The target is a STAS domain-containing protein from an unclassified Helicobacter.

Target sequence: MAHIEISQTPKNEPFIRCVGKVKTDDEFLEFKEKIRPTIQALKNTNGDKTIFIFLIDSYPISLPMIGYLLKLKENDGLDLKLYTNSIKLFGFFQTLELNEKIEISIKNL

Starting nanobody, numbered sequentially along the chain: QVQLQESGGGLVQAGGSLRLSCAASGNIDDFYYMGWYRQAPGKEREFVAAILSRDITVYADSVKGRFTISRDNAKNTVYLQMNSLKPEDTAVYYCASDVGTYWGQGTQVTVSS

Predicted starting complex, target first:
């Protein structure tokens, strides 16, 4: 089960660290529920809607989780920026061409 | 509450085609992810295909090139076009939304040799 930490950047942008795998349906439902208040608050903000999600050691990842990330960007209008420390996860995202829709970067801890 | 209804299954000869439908009702946010799974007798349920957004689709290797998933957003319906069917495609096909919490009843596909 992934460990989820929610913090803010110095500019008060939400920063979510997801440490570990979000592979099963139950794990994804827990992730979605844990960040839902942060997402709803950001959706209600006038102005900057930037949010960072750092996927730490999160390979493999479930397809519903990727769908949700796309929803946050495409439907909810959030400026979603993804980081991962996993070369395997980054490569998997590239096979889906996800990087053409969402800003994704490799970052070390 | 989300409800899913599969349709379009049936009996077809090898090499034939079928089109499955999955009509969904409920909150549109709950249907951003839509996927097809199948279960043959005595086997585990396996992934077939999914649509993740307007234009991102993923297929199991065993069906790539033969099956096509698509979505009609206005009808909140997902389709699975199955071409060049093989006997090993015989299974009950299920659609699922939002992490498999919402599953349909399934539709039987039988491919005879």

All structures and binding outcomes here are computed predictions, with no laboratory measurement behind them.

The first step changes the binder's valine 58 to aspartate, in CDR2, and is predicted to impair binding severely. Val58 rests against the target's Leu63, whereas the aspartate variant cannot be placed on the target with confidence. A carboxylate is costly to remove from water, and a leucine offers nothing in return, which probably explains the loss. The starting design remains the parent, the best design so far and the base for the next mutation.

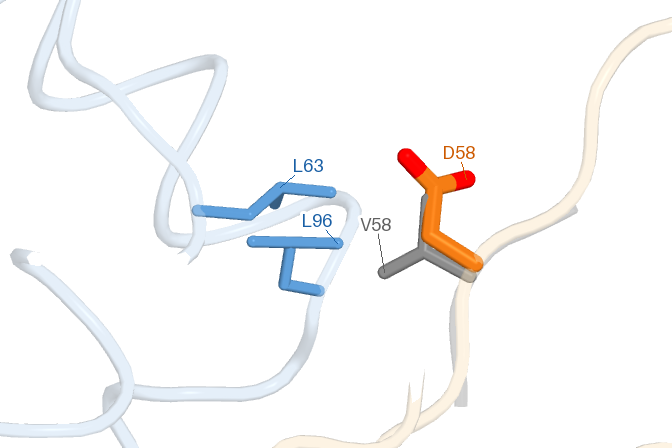
Valine 58 to aspartate near the target's Leu63 and Leu96, with the old side chain in gray, the new one in orange and target residues in blue. Dashes in these pictures mark polar contacts in a single prediction; only those that persist from model to model count as bonds in the text.

Step 2 mutates leucine 52 to valine, also in CDR2. The predicted effect is neutral. Like the leucine, the valine lies against the target's Leu63 and Ile66, so a slightly shorter aliphatic side chain appears sufficient. A tie does not replace the parent, and Leu52 stays.

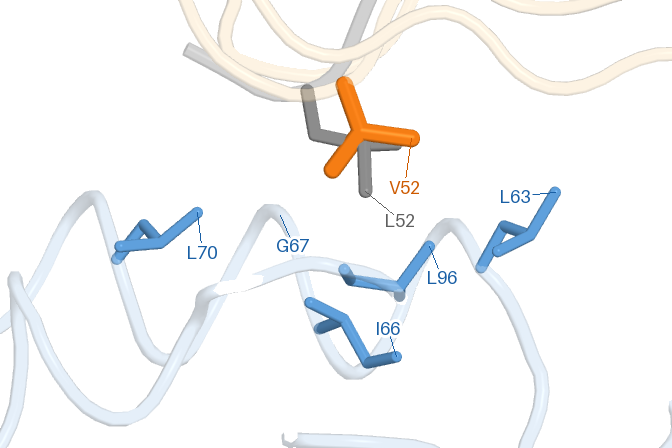
Leucine 52 to valine, with the target's Leu63, Ile66 and Leu70.

Step 3 takes leucine 52 to phenylalanine, and the variant underperforms in silico by a wide margin. The fit against the target's Leu63 and Ile66 gives way to an uncertain binding mode. Since all three residues tried here are hydrophobic, size and shape are the likely issue: the site seems to accept a branched chain but not a rigid ring. The mutation is dropped.

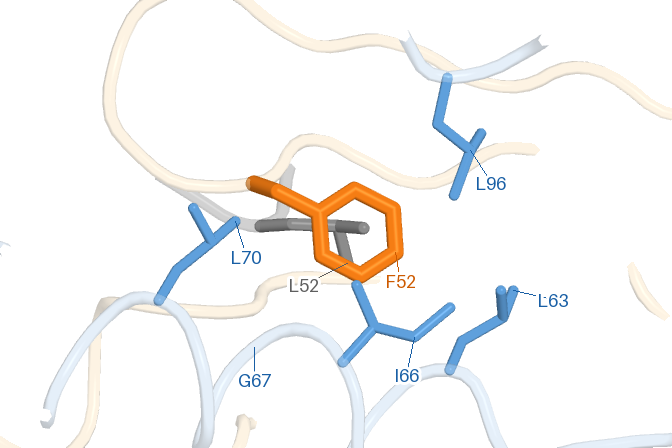
Leucine 52 to phenylalanine, with the target's Leu63, Ile66 and Leu70.

Step 4 combines two CDR1 mutations, tyrosine 32 to tryptophan and tyrosine 33 to proline. The pair is predicted to be strongly deleterious. In the parent, Tyr32 lies over the target's Gly67 and Lys71, and Tyr33 covers its Leu63 and Pro64; the variant yields no reliable complex. Tryptophan adds bulk, while proline removes an aromatic ring and constrains the backbone. Either could be responsible, and neither is kept.

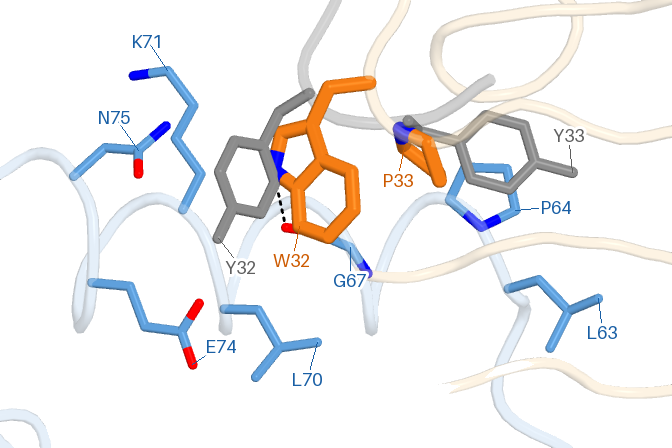
Tyrosine 32 to tryptophan and tyrosine 33 to proline, with the target's Leu63, Pro64, Gly67 and Lys71.

In step 5, CDR1 receives aspartate 29 to glycine and tyrosine 32 to arginine, with a strongly negative predicted effect. Both original residues touch the target's Lys71, and without them the model finds no convincing arrangement. Removing an acid and adding a base beside a lysine may be electrostatically unfavorable, though lost ring packing or a looser loop could also matter. The parent stands.

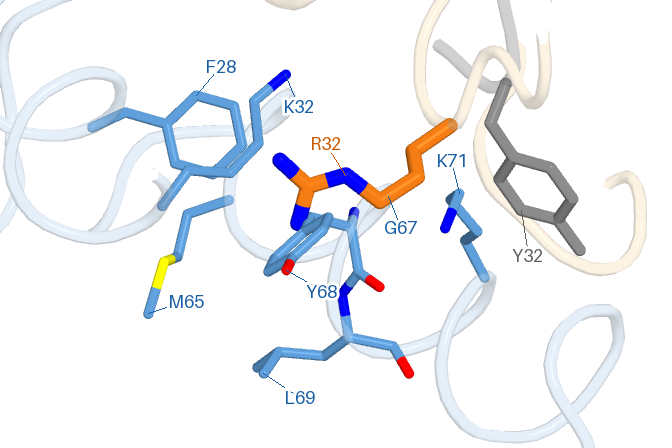
Tyrosine 32 to arginine, overlaid on the parent's pose, with the target's Gly67, Tyr68 and Lys71.

Step 6, serine 53 to isoleucine in CDR2, is predicted to be neutral. Serine touches the target's Leu70, and isoleucine extends this to Lys71 and Asn75, while the binder's Tyr32 picks up the target's Phe28. The wider contact brings no evident benefit, perhaps because the hydrophobic side chain reaches into partly polar surroundings. Ser53 is retained.

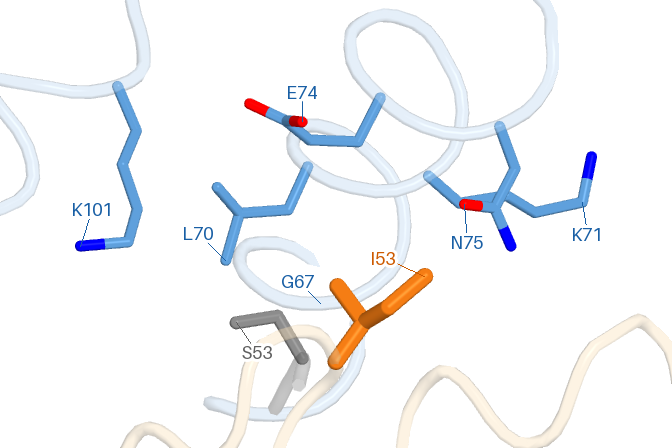
Serine 53 to isoleucine, with the target's Leu70, Lys71 and Asn75.

Step 7 changes tyrosine 32 to phenylalanine, and the variant performs about as well as the parent in silico. The ring still sits on the target's Gly67 and Lys71. Glycine leaves an open patch on a helix that a flat ring can cover, and the tyrosine hydroxyl appears dispensable in this background. With nothing gained, Tyr32 stays.

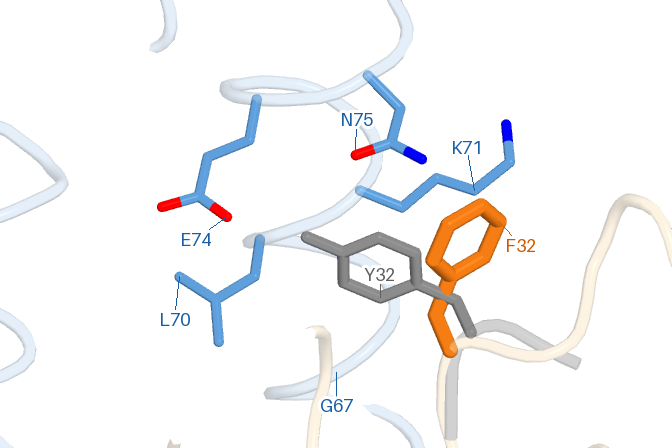
Tyrosine 32 to phenylalanine, with the target's Gly67 and Lys71.

Step 8 mutates tyrosine 33 to histidine, which is predicted to impair binding. Histidine meets the same target residues, Leu63 and Pro64, so the contacts alone do not account for the decline. Its smaller, more polar ring plausibly covers these nonpolar side chains less well. The mutation is not carried forward.

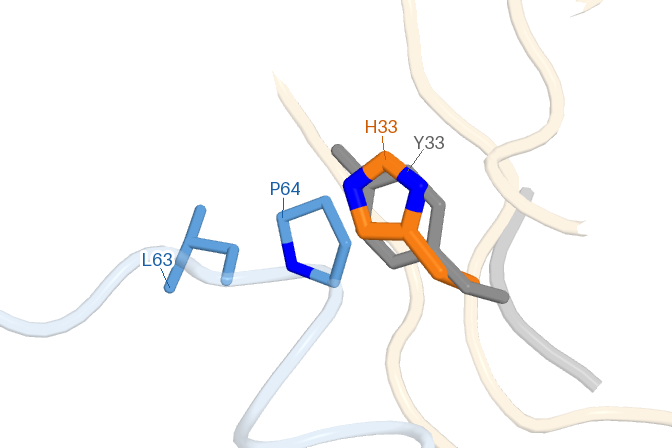
Tyrosine 33 to histidine, with the target's Leu63 and Pro64.

Step 9 pairs arginine 54 to lysine in CDR2 with aspartate 98 to asparagine in CDR3. The predicted effect is positive. Arg54 only grazes the target's Glu74, and Lys54 similarly brushes Glu74 and Asn75. Asp98 forms a salt bridge with the target's Lys32, whereas Asn98 has no lasting partner. Elsewhere, the binder's Tyr32 gains contact with the target's Phe28.

These contacts do not readily explain the gain, since the Phe28 contact also arose in the neutral step 6. The salt bridge may have been worth little once the cost of desolvating its charges was paid, but neither mutation is tested alone. Both enter the new parent.

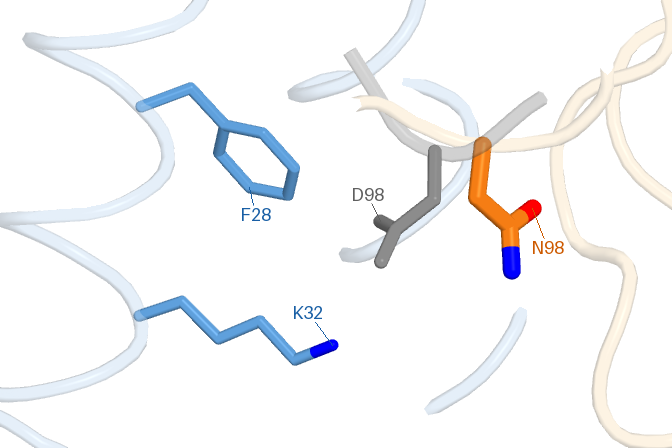
Aspartate 98 to asparagine, with the target's Phe28 and Lys32.

Step 10 introduces serine 53 to proline and isoleucine 56 to serine, both in CDR2, and is predicted to impair binding greatly. In the current parent, Ser53 touches the target's Leu70 and hydrogen-bonds to Glu74; proline lies against Gly67, Leu70 and Lys71 without that bond. Ile56 nestles among the target's Leu70, Leu96, Leu98 and Lys101, while serine keeps only a hydrogen bond to Lys101.

The changes spread along the loop. The binder's Leu52 trades the target's Leu63 for Gly67 and Leu70, and Lys54 settles against Glu74, but Asp55 loses its salt bridge to Lys101. Vacating the leucine cluster is a plausible cause, although proline may also distort the loop. Both mutations are discarded.

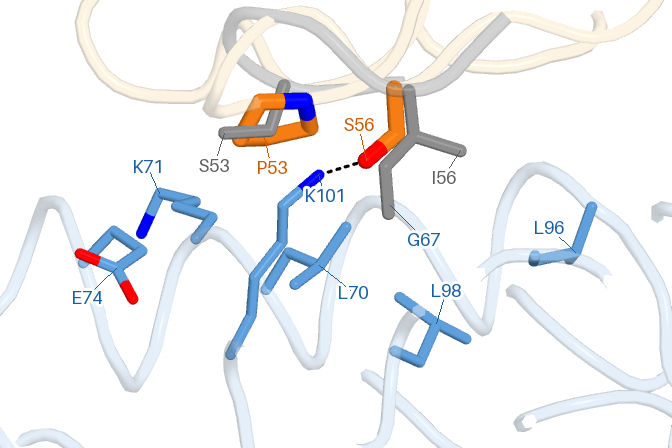
Serine 53 to proline and isoleucine 56 to serine, with the target's Leu70, Glu74, Leu96, Leu98 and Lys101.

Step 11 changes isoleucine 56 to leucine, and this variant outperforms the parent in silico. Leucine keeps the contacts with the target's Leu70, Leu98 and Lys101 but not Leu96. The binder's Leu52 now reaches Gly67 and Lys54 leans on Glu74, although Asp55 also comes close to that like-charged glutamate. Moving the side chain's branch point outward may let the loop seat better while preserving its hydrophobic character. Leu56 joins the parent.

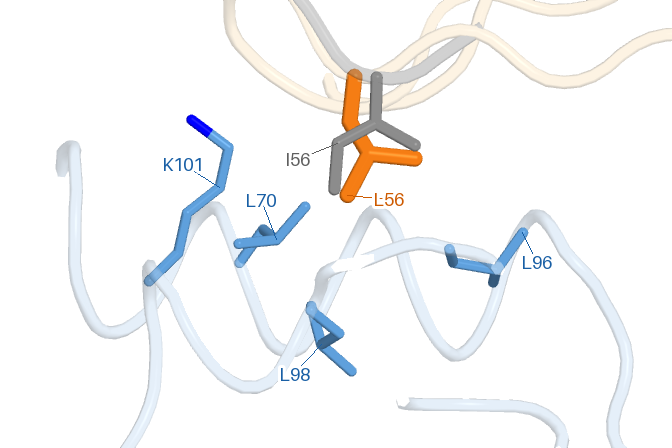
Isoleucine 56 to leucine, with the target's Leu70, Leu96, Leu98 and Lys101.

For step 12, aspartate 30 to tryptophan in CDR1, the predicted effect is neutral. Aspartate hardly reaches the target's Lys71, whereas tryptophan lies against both Lys71 and Asn75. This looks like a tolerant edge of the interface, where covering polar side chains earns little. The parent keeps Asp30.

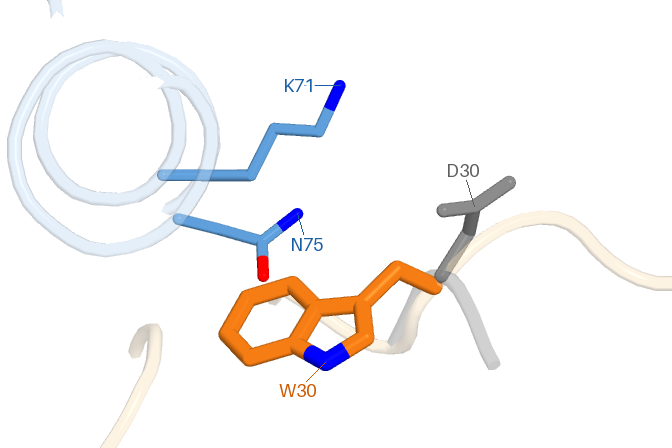
Aspartate 30 to tryptophan, with the target's Lys71 and Asn75.

Step 13 combines tyrosine 32 to arginine with leucine 56 to phenylalanine, and the variant badly underperforms in silico. By now the binder's Tyr32 contacts the target's Phe28, Gly67, Tyr68 and Lys71, while Leu56 sits against Leu70, Leu98 and Lys101. With both replaced, no dependable complex emerges. Arginine again brings positive charge toward Lys71, and phenylalanine may crowd the leucines, but their effects cannot be separated. Neither is adopted.

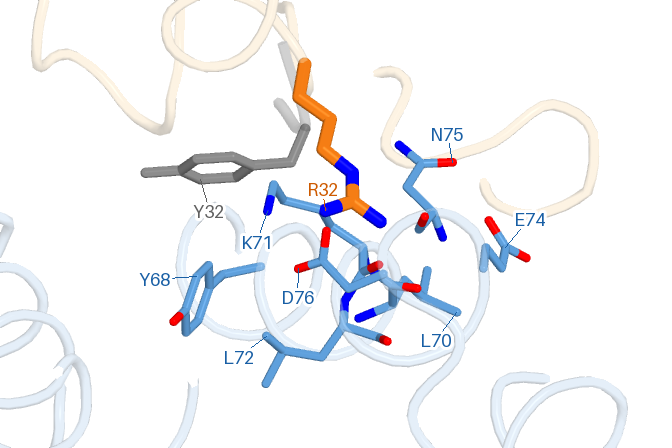
Tyrosine 32 to arginine, overlaid on the parent's pose, with the target's Tyr68, Leu70 and Lys71.

In step 14, the mutations are aspartate 30 to serine and tyrosine 33 to lysine. Together they are predicted to be highly deleterious. Asp30 has only a glancing contact with the target's Lys71, Tyr33 covers Leu63 and Pro64, and the variant has no well-defined placement. Given the earlier single mutations at these positions, a charged lysine on that nonpolar patch is the likelier culprit, though this is unproven. The parent is unchanged.

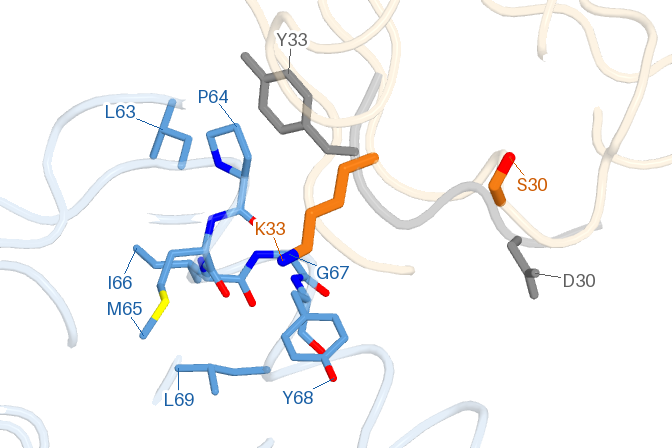
Tyrosine 33 to lysine and aspartate 30 to serine, overlaid on the parent's pose, with the target's Leu63, Pro64 and Gly67.

Step 15 makes tyrosine 32 to aspartate and tyrosine 33 to asparagine, and the predicted effect is sharply negative. The two rings span the target's Phe28, Leu63, Pro64, Gly67, Tyr68 and Lys71, and without them the binding mode becomes uncertain. Short polar side chains probably cannot cover this surface, even with an acid available to complement Lys71. Both tyrosines stay.

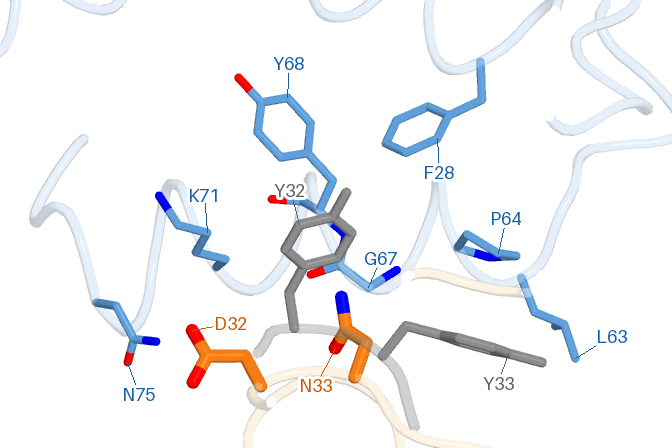
Tyrosine 32 to aspartate and tyrosine 33 to asparagine, overlaid on the parent's pose, with the target's Phe28, Leu63, Pro64, Gly67 and Lys71.

Step 16 joins aspartate 30 to tyrosine with tyrosine 33 to histidine, a combination predicted to impair binding substantially. Tyr30 turns a faint contact into packing on the target's Lys71 and Asn75, and His33 still meets Leu63 and Pro64. The binder's Val58, however, loses a contact it has in the parent with the target's Leu96. Histidine was already unfavorable alone and probably contributes, but the larger drop could also reflect Tyr30 or the changed parent. The pair is set aside.

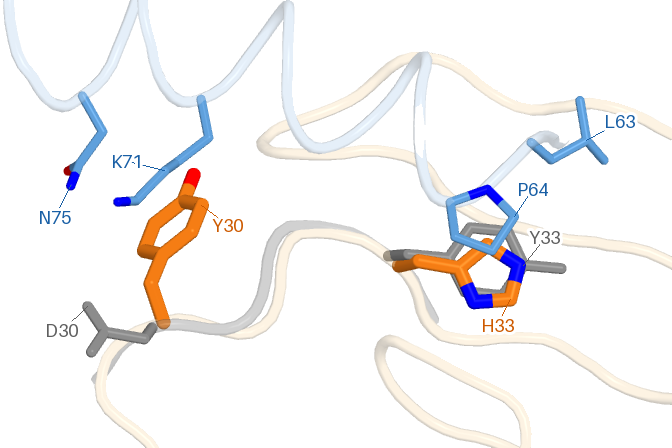
Tyrosine 33 to histidine and aspartate 30 to tyrosine, with the target's Leu63, Pro64, Lys71 and Asn75.

Step 17 couples serine 53 to glycine in CDR2 with glycine 100 to leucine in CDR3, and is predicted to improve binding. Gly53 gives up serine's packing on the target's Leu70 and its hydrogen bond to Glu74, merely skimming those residues and Gly67. Where Gly100 scarcely met the target's Asp25, Leu100 hydrogen-bonds to it through the backbone and rests its side chain on Pro64.

The binder's Thr101 also gains a backbone hydrogen bond to Asp25. In CDR1, Asp29 forms a salt bridge with the target's Lys32 and Asp30 meets Asn75, while in CDR2 Val58 leaves Leu63. A better-anchored CDR3 is an attractive explanation, but glycine may also help CDR2 settle, so the credit stays with the pair. This variant becomes the parent.

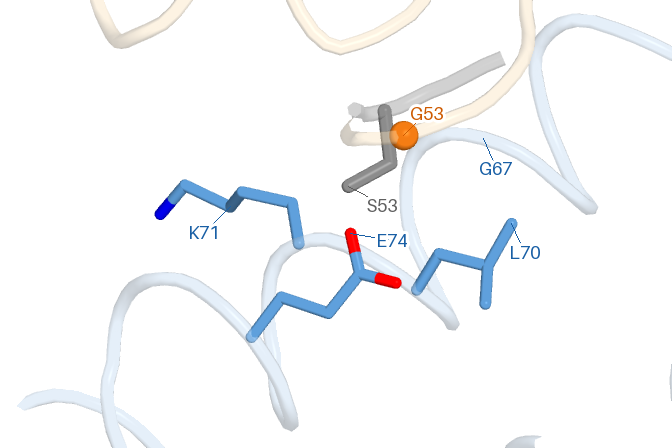
Serine 53 to glycine, with the target's Gly67, Leu70 and Glu74.

Step 18 mutates threonine 101 to asparagine in CDR3 and is predicted to be neutral. Both residues touch the target's Asp25 and bond to it through the backbone. Asparagine adds a further hydrogen bond, which perhaps only replaces one with water. Thr101 is retained.

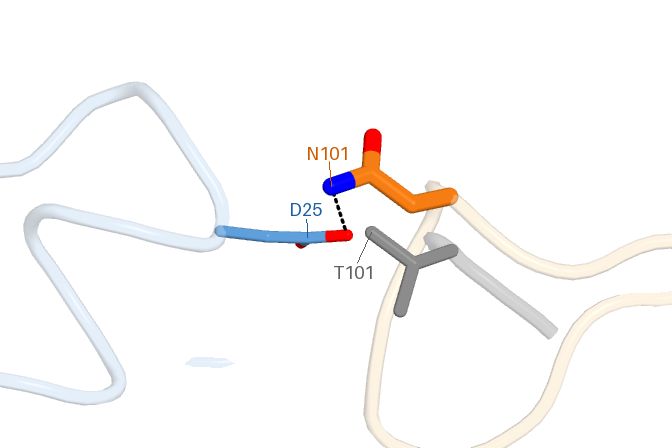
Threonine 101 to asparagine, with the target's Asp25.

The best design is therefore the one from step 17. It carries serine 53 to glycine, arginine 54 to lysine, isoleucine 56 to leucine, aspartate 98 to asparagine and glycine 100 to leucine. It far outperforms the starting nanobody in silico, and its interface is modelled with confidence.

Its sequence is: QVQLQESGGGLVQAGGSLRLSCAASGNIDDFYYMGWYRQAPGKEREFVAAILGKDLTVYADSVKGRFTISRDNAKNTVYLQMNSLKPEDTAVYYCASNVLTYWGQGTQVTVSS

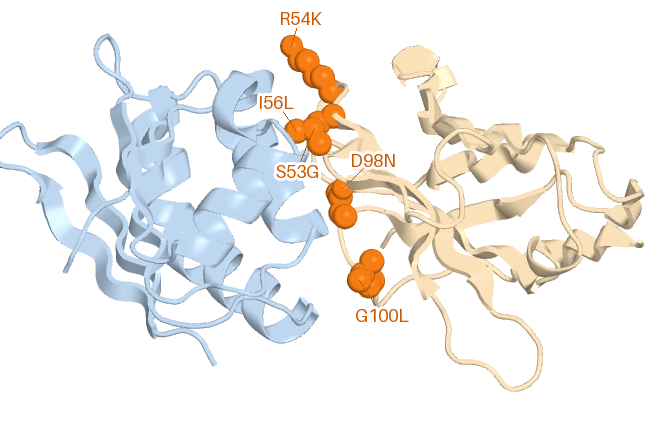
The complete complex, with the target in pale blue, the binder in pale orange and side chains that differ from the start as orange spheres.

On this helical face of the target, the predictions favor a well-fitted hydrophobic center. Binder position 32 suits tyrosine or phenylalanine over the target's Gly67 and Lys71, and position 33 suits tyrosine over Leu63 and Pro64, with the binder's framework Phe47 also on Leu63. In CDR2, they favor leucine or valine at 52 against the target's Leu63 and Ile66, leucine at 56 against Leu70 and Leu98, and valine at 58, which ends up against Leu96. Leu100 is favored together with Gly53, and Asn98 together with Lys54.

Polar contacts surround this center in the best model. The binder's Asp29 and Asp55 pair with the target's Lys32 and Lys101 respectively, and the backbone at binder positions 100 and 101 bonds to the target's Asp25.

The predictions argue against an acid at binder position 58, phenylalanine at 52 and histidine at 33. Less conclusively, because the mutations came in pairs, they also disfavor charged or small polar replacements for either CDR1 tyrosine, and serine or phenylalanine at 56. Extra bulk at 30 or 53 and an extra hydrogen bond at 101 bring no predicted gain, so fit and matching chemistry appear to matter more here than simply adding contacts.